# A minibinder against immunity protein Imm1

The binder covers a surface of immunity protein Imm1, from Pseudonocardiaceae, made of β-strands and their neighbouring loops. Charged, aromatic and aliphatic side chains lie close together there. Every structure and outcome below is a model's prediction, not an experimental result.

Target sequence, possibly a single domain of the protein: MTVGYVLDVAYRHGQPVTHLRTDADVDAFVDLLLDPDLDPRYRAATAYAVDERTDTEGLKHELLIGVNPATGRGAVRYTGDEGTWYIAGGDVDPVGAVVFPYFGVPAEFPADAEVPVDLVRRALRGLLAGCGARPEADGLVWVETD

Starting binder sequence: SYKLLFVINRYYFPKFNDLFLDPDTTVEDIKKLGDKMIKDFKARPLFEKLEPSLIEMLDKVVALLKSGKYTEAKLMAIFAEFNAEIERVVKENQ

Structure prediction before any mutation:
Amino acid sequence: MTVGYVLDVAYRHGQPVTHLRTDADVDAFVDLLLDPDLDPRYRAATAYAVDERTDTEGLKHELLIGVNPATGRGAVRYTGDEGTWYIAGGDVDPVGAVVFPYFGVPAEFPADAEVPVDLVRRALRGLLAGCGARPEADGLVWVETD
Amino acid sequence: SYKLLFVINRYYFPKFNDLFLDPDTTVEDIKKLGDKMIKDFKARPLFEKLEPSLIEMLDKVVALLKSGKYTEAKLMAIFAEFNAEIERVVKENQ
């Protein structure tokens, strides 16, 4: 049920309250993270589907995303009550690390987690549409991780 | 799963950080947000074991506001210290 749900996102120091209400808002937010002029400390974000009609009670999930504006690639991790999963890209990063700065601190993903940024968009849109459930959309291959 | 304990800590850090950036923020504003954080942790396993450390962490956040010497790094360090406590408690209860 999507009525009253928004994505509450955190990506940088000093941001205004940022709520994503529509797919267009999601796409604009990803475009913002891809802006080469954005401080390079801010290439990851957390997102939480929140019902605006009620006070938040016990967070039940988190979507962590990262993007690289130079490559157009990113990564996605979902944490819920039943576990943690990332979207598998299939190819192993040659360096062996997939890392995006979250408030200047490295957010690490498994070595095969790098995906085209279009999958980051699909995951965020799916999080909103599913009111915080693990996103399901074409191309999202979820692999459980610790 | 204990993973959501870390999620709550990560969720609240930017929200406290935003309060510090508002020059009109009061101790009561910090305590009100802290009450919400406590309520979220109450809904999760291990709360009884984490509660003293959570209160201590929130006391440090209040003390940081009262000091007038906030930096993002100092607030991050307070939250990182509590994250490490969550790790310790989780490992002890696996």

The binder is a helical protein of 94 residues. Its first helix lies across the strands, while helix 2, the loop after it and helix 4 reach the target's loops. Each step makes one change to the template, meaning the best design so far, and is compared with it.

## Helix 1 across the strands

If arginine 10 to leucine is engineered into the binder, the target is predicted to find it a much looser partner. Arg10 forms a salt bridge with target Glu62 and rests against Thr46 and Tyr102, despite the like charge of target Arg77 nearby. Leucine keeps only Tyr102, probably leaving the acid without a polar partner.

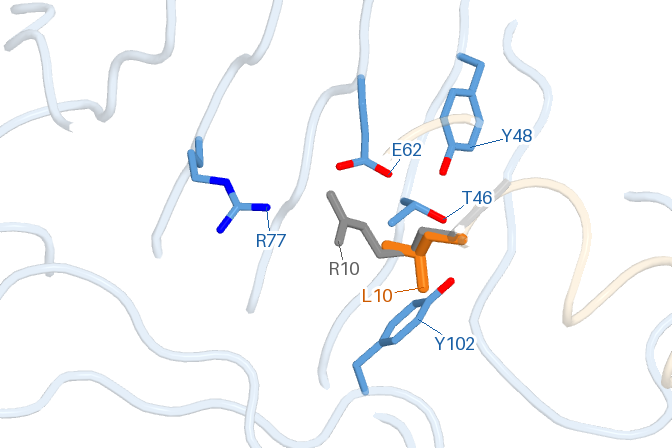
Arginine 10 to leucine near target Thr46, Glu62, Arg77 and Tyr102, with the old side chain gray, the new one orange and target residues blue. Throughout, dashed lines are the polar contacts of just the one model drawn; only those that persist from model to model count as bonds in the text.

The next variant carries tyrosine 11 to tryptophan, and the predicted verdict is strongly destabilizing for binding. Tyr11 lies against target Tyr48 and Leu59. Tryptophan keeps both and adds Asp8 and Val50, but binder Arg10 loses its packing against Thr46, Glu62 and Tyr102. The larger ring may gain surface at its neighbour's expense.

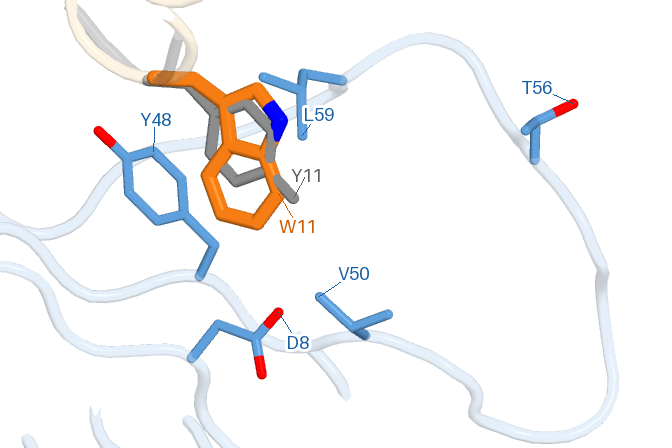
Tyrosine 11 to tryptophan, with target Asp8, Tyr48, Val50 and Leu59.

When tyrosine 11 to asparagine is introduced, modelled binding is greatly weakened. Asparagine only grazes target Tyr48 and loses Leu59. A short polar amide is likely a poor substitute for a ring on this hydrophobic patch.

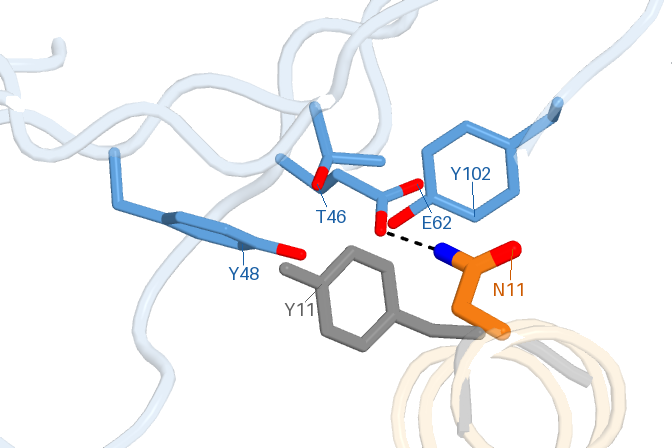
Tyrosine 11 to asparagine near target Thr46, Tyr48, Glu62 and Tyr102, with the old binder laid onto the new pose.

## Helix 1 at the His13 loop and the Tyr48 patch

Asparagine 17 to arginine appears highly unfavorable to predicted binding. Asn17 makes a hydrogen bond to target His13. With arginine, the model cannot place the binder reliably, so no new contacts can be read. A long, charged side chain may fit badly beside this loop, but that is a guess.

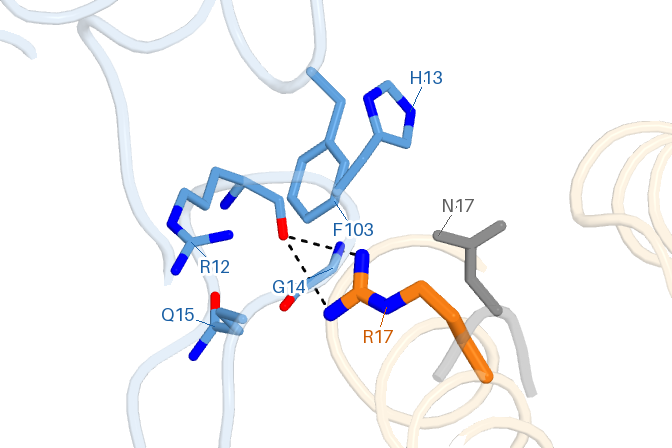
Asparagine 17 to arginine, with target Arg12, His13, Gly14 and Phe103.

With tyrosine 11 to phenylalanine, the binder is expected to be a far looser partner. The binder shifts on the target, Phe11 finds no lasting contact, and binder Arg10 loses its packing against target Thr46, Glu62 and Tyr102. Only a hydroxyl has been removed, which suggests that it matters, although the contacts show no hydrogen bond to explain why.

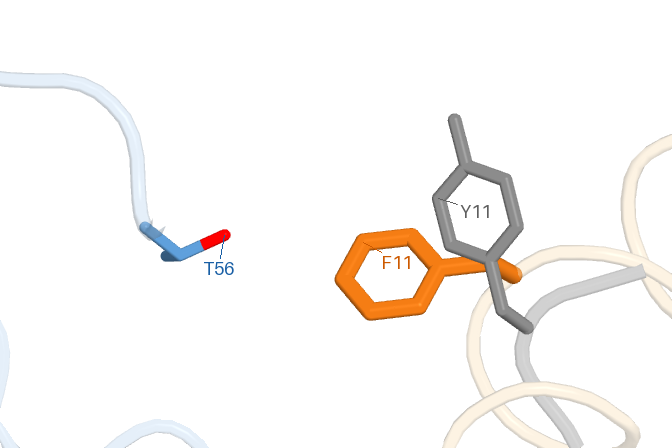
Tyrosine 11 to phenylalanine near target Thr56, with the old binder laid onto the new pose.

## The loops around Leu59 and Asp81

For leucine 4 to methionine, the computed verdict is stabilizing for binding. Leu4, near the start of helix 1, touches target Lys60, Gly80 and Asp81. Methionine gives up Asp81, keeps the others and reaches Leu59 and His61, while binder Arg44 gains a hydrogen bond to the Leu59 backbone. A flexible, unbranched hydrophobic chain probably settles better between these loops. Met4 is carried forward in the template.

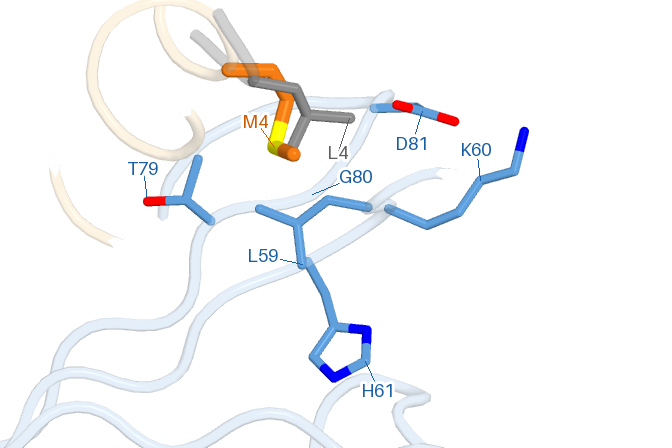
Leucine 4 to methionine, with target Leu59, Lys60, His61, Gly80 and Asp81.

When methionine 4 to arginine enters the template, predicted binding drops sharply. Arginine forms a salt bridge with target Asp81 and hydrogen bonds to the backbone of Leu59 and Lys60, but of methionine's packing it retains only Lys60. Binder Arg44 loses its own bond to Leu59, and binder Arg10 leaves Thr46 and Tyr102. The new arginine may compete with Arg44 for the same partners.

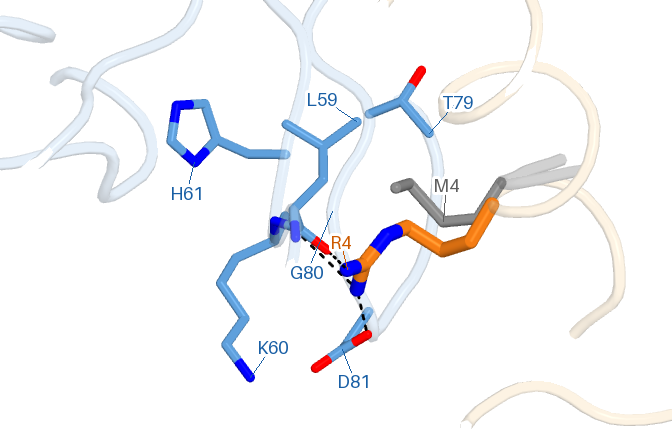
Methionine 4 to arginine, with target Leu59, Lys60, His61 and Asp81.

It seems from the model that arginine 44 to glutamate is very unfavorable to binding. From the loop after helix 2, Arg44 pairs with target Asp81 and bonds to the Leu59 backbone. Glutamate holds neither, and the binder moves, with its Met4 and Arg10 also losing contacts. Putting an acid opposite an acid probably turns attraction into repulsion.

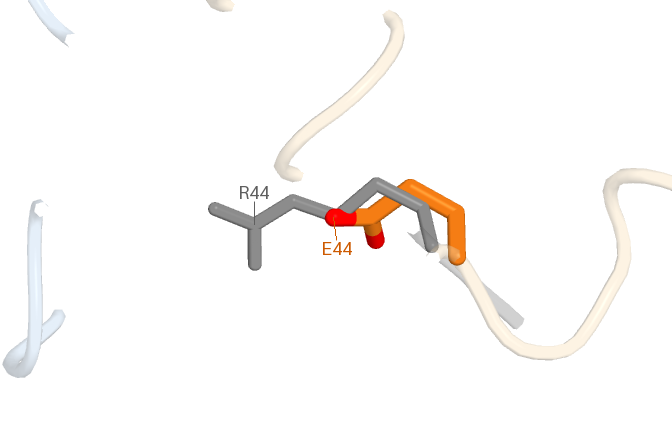
Arginine 44 to glutamate, with the old binder laid onto the new pose and no target residue near enough to draw.

## Helix 1 along Leu59 and Tyr48

If tyrosine 11 to valine is built in, the target is expected to hold the binder much more loosely. Valine still touches target Tyr48 and Leu59, but the binder's Arg10 loses Thr46, its Pro14 loses Ala10 and its Arg44 loses the Leu59 backbone bond. A small, β-branched side chain may seat the helix differently.

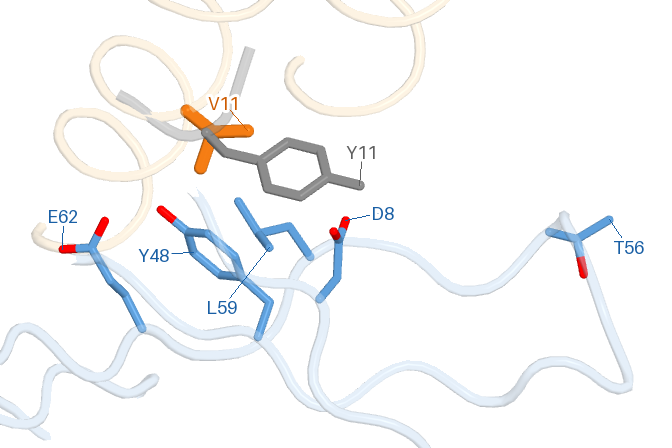
Tyrosine 11 to valine, with target Asp8, Tyr48 and Leu59.

The variant with methionine 4 to valine is predicted to be strongly destabilizing for binding. Valine keeps target Lys60 and Gly80 but not Leu59 or His61, the residues that methionine had gained. Binder Ile8 picks up Leu59, while contacts further along the helix fall away. Hydrophobic character without reach seems insufficient here.

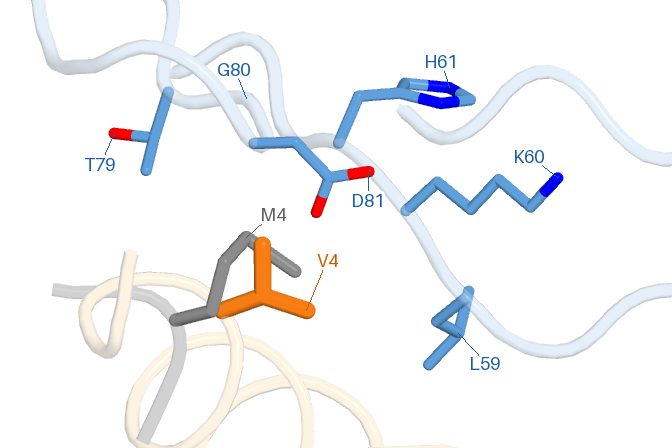
Methionine 4 to valine, with target Leu59, Lys60, His61 and Gly80.

When methionine 4 to glutamate is introduced, computed binding is much weaker. Glutamate loses methionine's packing and merely brushes target Asp81, and binder Arg10 comes away from Thr46 and Tyr102. Length alone is apparently not enough, and the carboxylate may be repelled by Asp81.

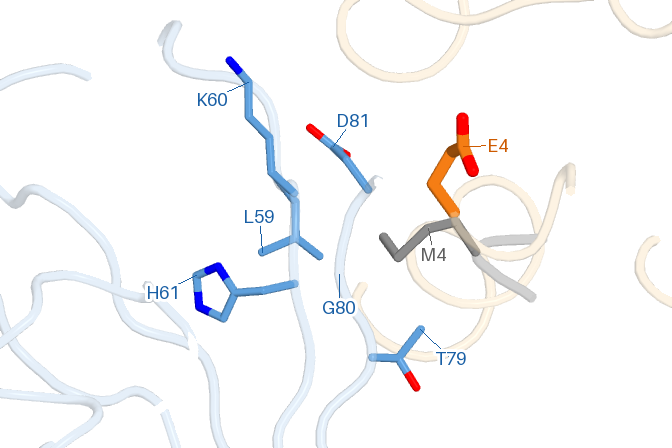
Methionine 4 to glutamate, with target Leu59, Lys60, His61 and Asp81.

Tyrosine 11 to asparagine, now placed in the Met4 template, appears very unfavorable to predicted binding. This time asparagine does touch target Tyr48 and Leu59, while binder Asn17 loses its hydrogen bond to His13. The same outcome in both backgrounds suggests that reaching these residues is no substitute for covering them as tyrosine does.

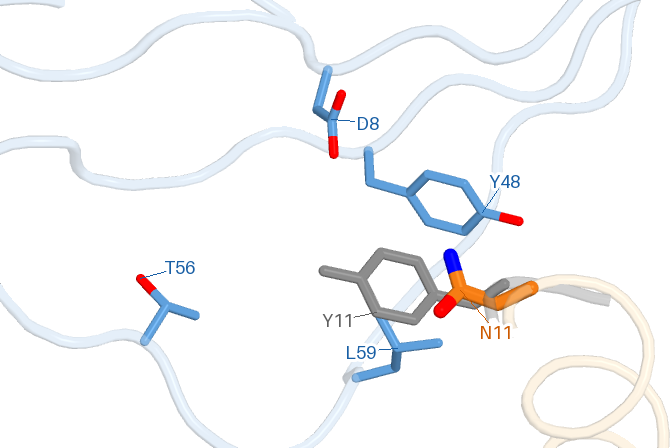
Tyrosine 11 to asparagine in the Met4 template, with target Asp8, Tyr48 and Leu59.

## Helix 4 beside His13

With glutamate 72 to arginine, the target is predicted to find the binder a looser partner. In the template, Glu72 lies against target His13, hydrogen bonds to it and forms a salt bridge with target Arg41. Arginine still touches His13 but loses both polar links and brings its positive charge close to Arg41, a plausible source of the loss.

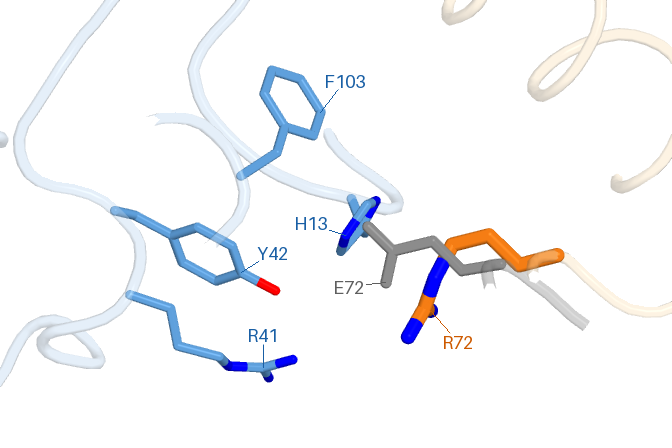
Glutamate 72 to arginine, with target His13, Arg41, Tyr42 and Phe103.

## The strands around Glu62 and Tyr48

For arginine 10 to glutamate, the modelled verdict is strongly destabilizing for binding. Glutamate preserves the packing against target Thr46 and Tyr102, but the salt bridge with Glu62 becomes a meeting of like charges. Although target Arg77 might seem to invite an acid, Glu62 appears to set the preference at this position.

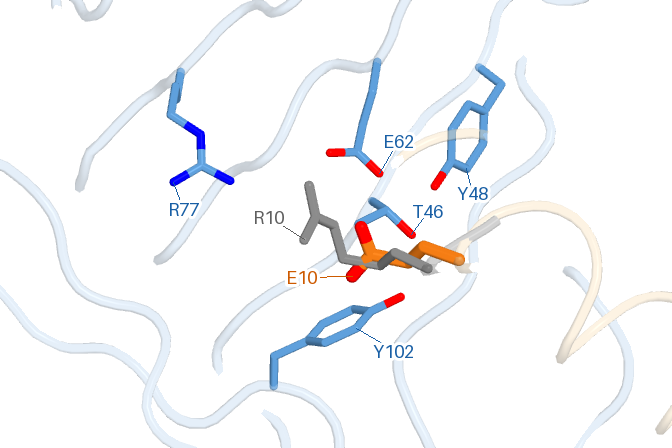
Arginine 10 to glutamate, with target Thr46, Glu62, Arg77 and Tyr102.

When tyrosine 11 to leucine is introduced, binding is predicted to weaken greatly. Leucine retains target Tyr48 and Leu59, yet the binder's Arg10 loses Thr46 and Tyr102 and its Pro14 loses Phe103. New contacts from binder Asp18 and Glu72 to the His13 loop do not compensate. As with valine, the side chain may be the wrong shape to hold the helix in place.

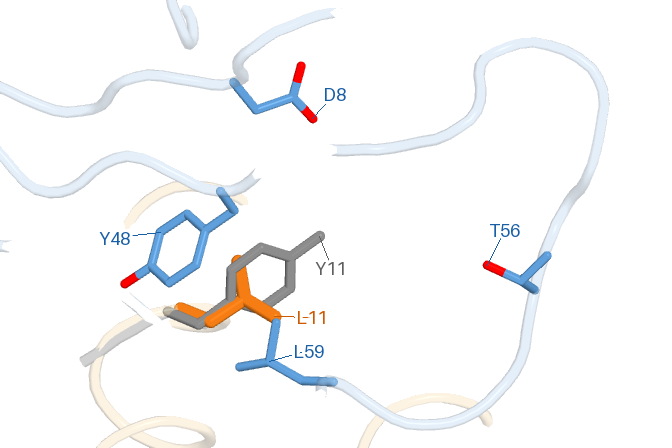
Tyrosine 11 to leucine, with target Asp8, Tyr48 and Leu59.

In the model, valine 7 to arginine seems highly unfavorable to binding. Val7 sits against target Leu59, Glu62 and Thr79. Arginine adds a salt bridge with Glu62 and a hydrogen bond to Thr79, but gives up Leu59 and approaches target Arg77. With binder Arg10 already there, the site may be too crowded and too positive for another arginine.

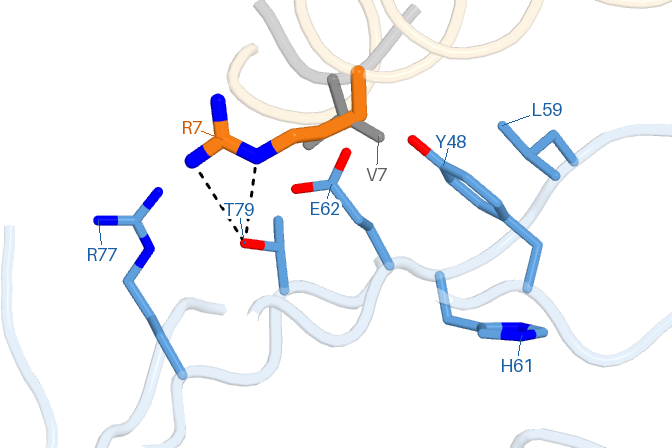
Valine 7 to arginine, with target Leu59, Glu62, Arg77 and Thr79.

If arginine 10 to asparagine is engineered in, a looser partnership with the target is expected. Asparagine replaces the salt bridge to target Glu62 with a hydrogen bond and loses Thr46 and Tyr102. The predicted penalty is smaller than for leucine or glutamate, consistent with a polar link to Glu62 preserving part of arginine's role.

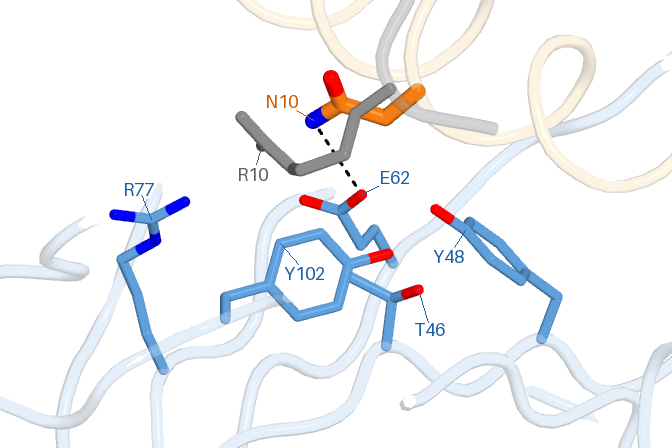
Arginine 10 to asparagine, with target Thr46, Glu62, Arg77 and Tyr102.

## Helix 1 near Asp8 and Pro16

The variant carrying lysine 15 to proline is computed to be destabilizing for binding. Lys15 forms a salt bridge with target Asp8, whereas proline makes no persistent contact. Proline also lacks the backbone NH used in helical hydrogen bonding, so lost charge and helix strain may both contribute.

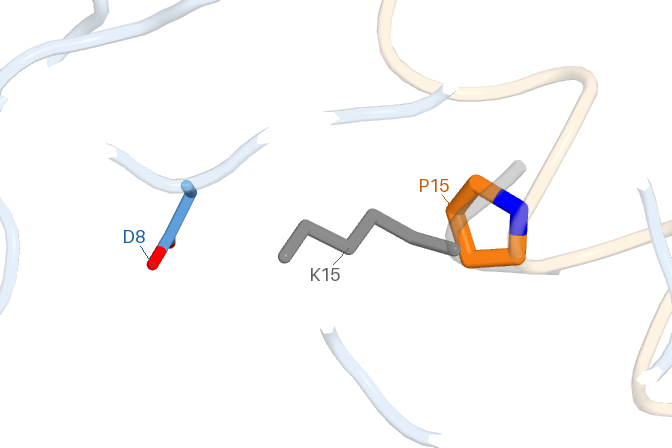
Lysine 15 to proline, with target Asp8.

When aspartate 18 to serine is introduced, predicted binding is improved. Asp18 only skims target Gln15, while serine sits against Pro16 and hydrogen bonds to the Val17 backbone. Binder Leu21 gains Gln15 and Pro16, and binder Lys39 bonds to the Thr56 backbone. In exchange, the binder's Pro14, Asn17 and Glu72 lose their links to Phe103, His13 and Arg41, respectively.

A small, neutral side chain may let the helix lie closer to this loop. Aspartate reaches Pro16 and Val17 in some poorer variants too, so those contacts alone do not explain the gain. Ser18 joins the template.

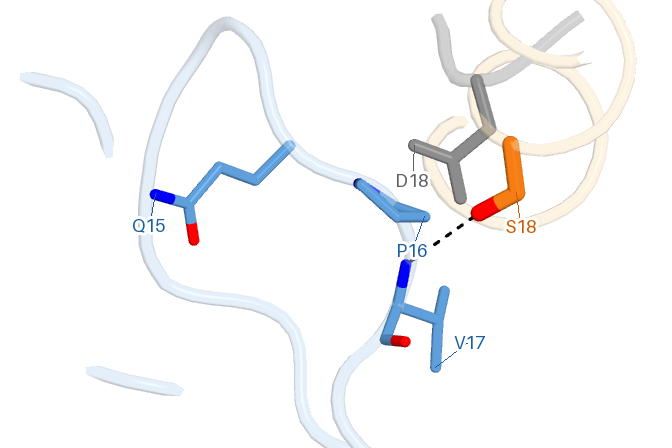
Aspartate 18 to serine, with target Gln15, Pro16 and Val17.

## The resulting complex

The best design combines leucine 4 to methionine with aspartate 18 to serine. It is predicted to bind better than the starting binder, and its interface is modelled with confidence.

Final binder sequence: SYKMLFVINRYYFPKFNSLFLDPDTTVEDIKKLGDKMIKDFKARPLFEKLEPSLIEMLDKVVALLKSGKYTEAKLMAIFAEFNAEIERVVKENQ

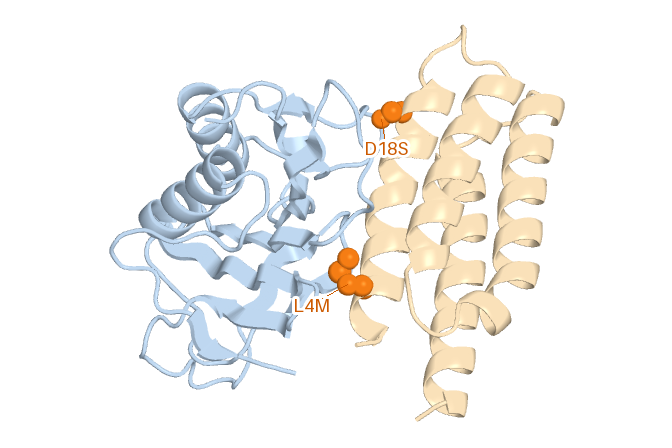
The whole final complex, with the target pale blue, the binder pale orange and the side chains that differ from the start as orange spheres.

## What Imm1 wants from a binder

The predictions favor an interface carried by helix 1. Binder position 4 prefers a long, flexible hydrophobic side chain, methionine, reaching target Leu59, Lys60, His61 and Gly80. Position 7 does better with compact valine than with arginine. Position 11 favors tyrosine over target Tyr48 and Leu59, and even phenylalanine fails to replace it. Position 18 favors small, neutral serine beside target Pro16 and Val17.

Around these, the models favor matched charges: binder Arg10 with target Glu62, binder Lys15 with Asp8, and binder Arg44 with Asp81. Near target His13, binder Glu72 and Asn17 both fare better than arginine, although the final design does without the Asn17 hydrogen bond.

The predictions argue against charge reversals at positions 10, 44 and 72, short or charged side chains at 4, proline at 15, and replacing Tyr11. Extra contacts are no guarantee: tryptophan at 11 and arginine at 4 or 7 all make new ones, yet each disturbs others and is predicted to bind much more weakly.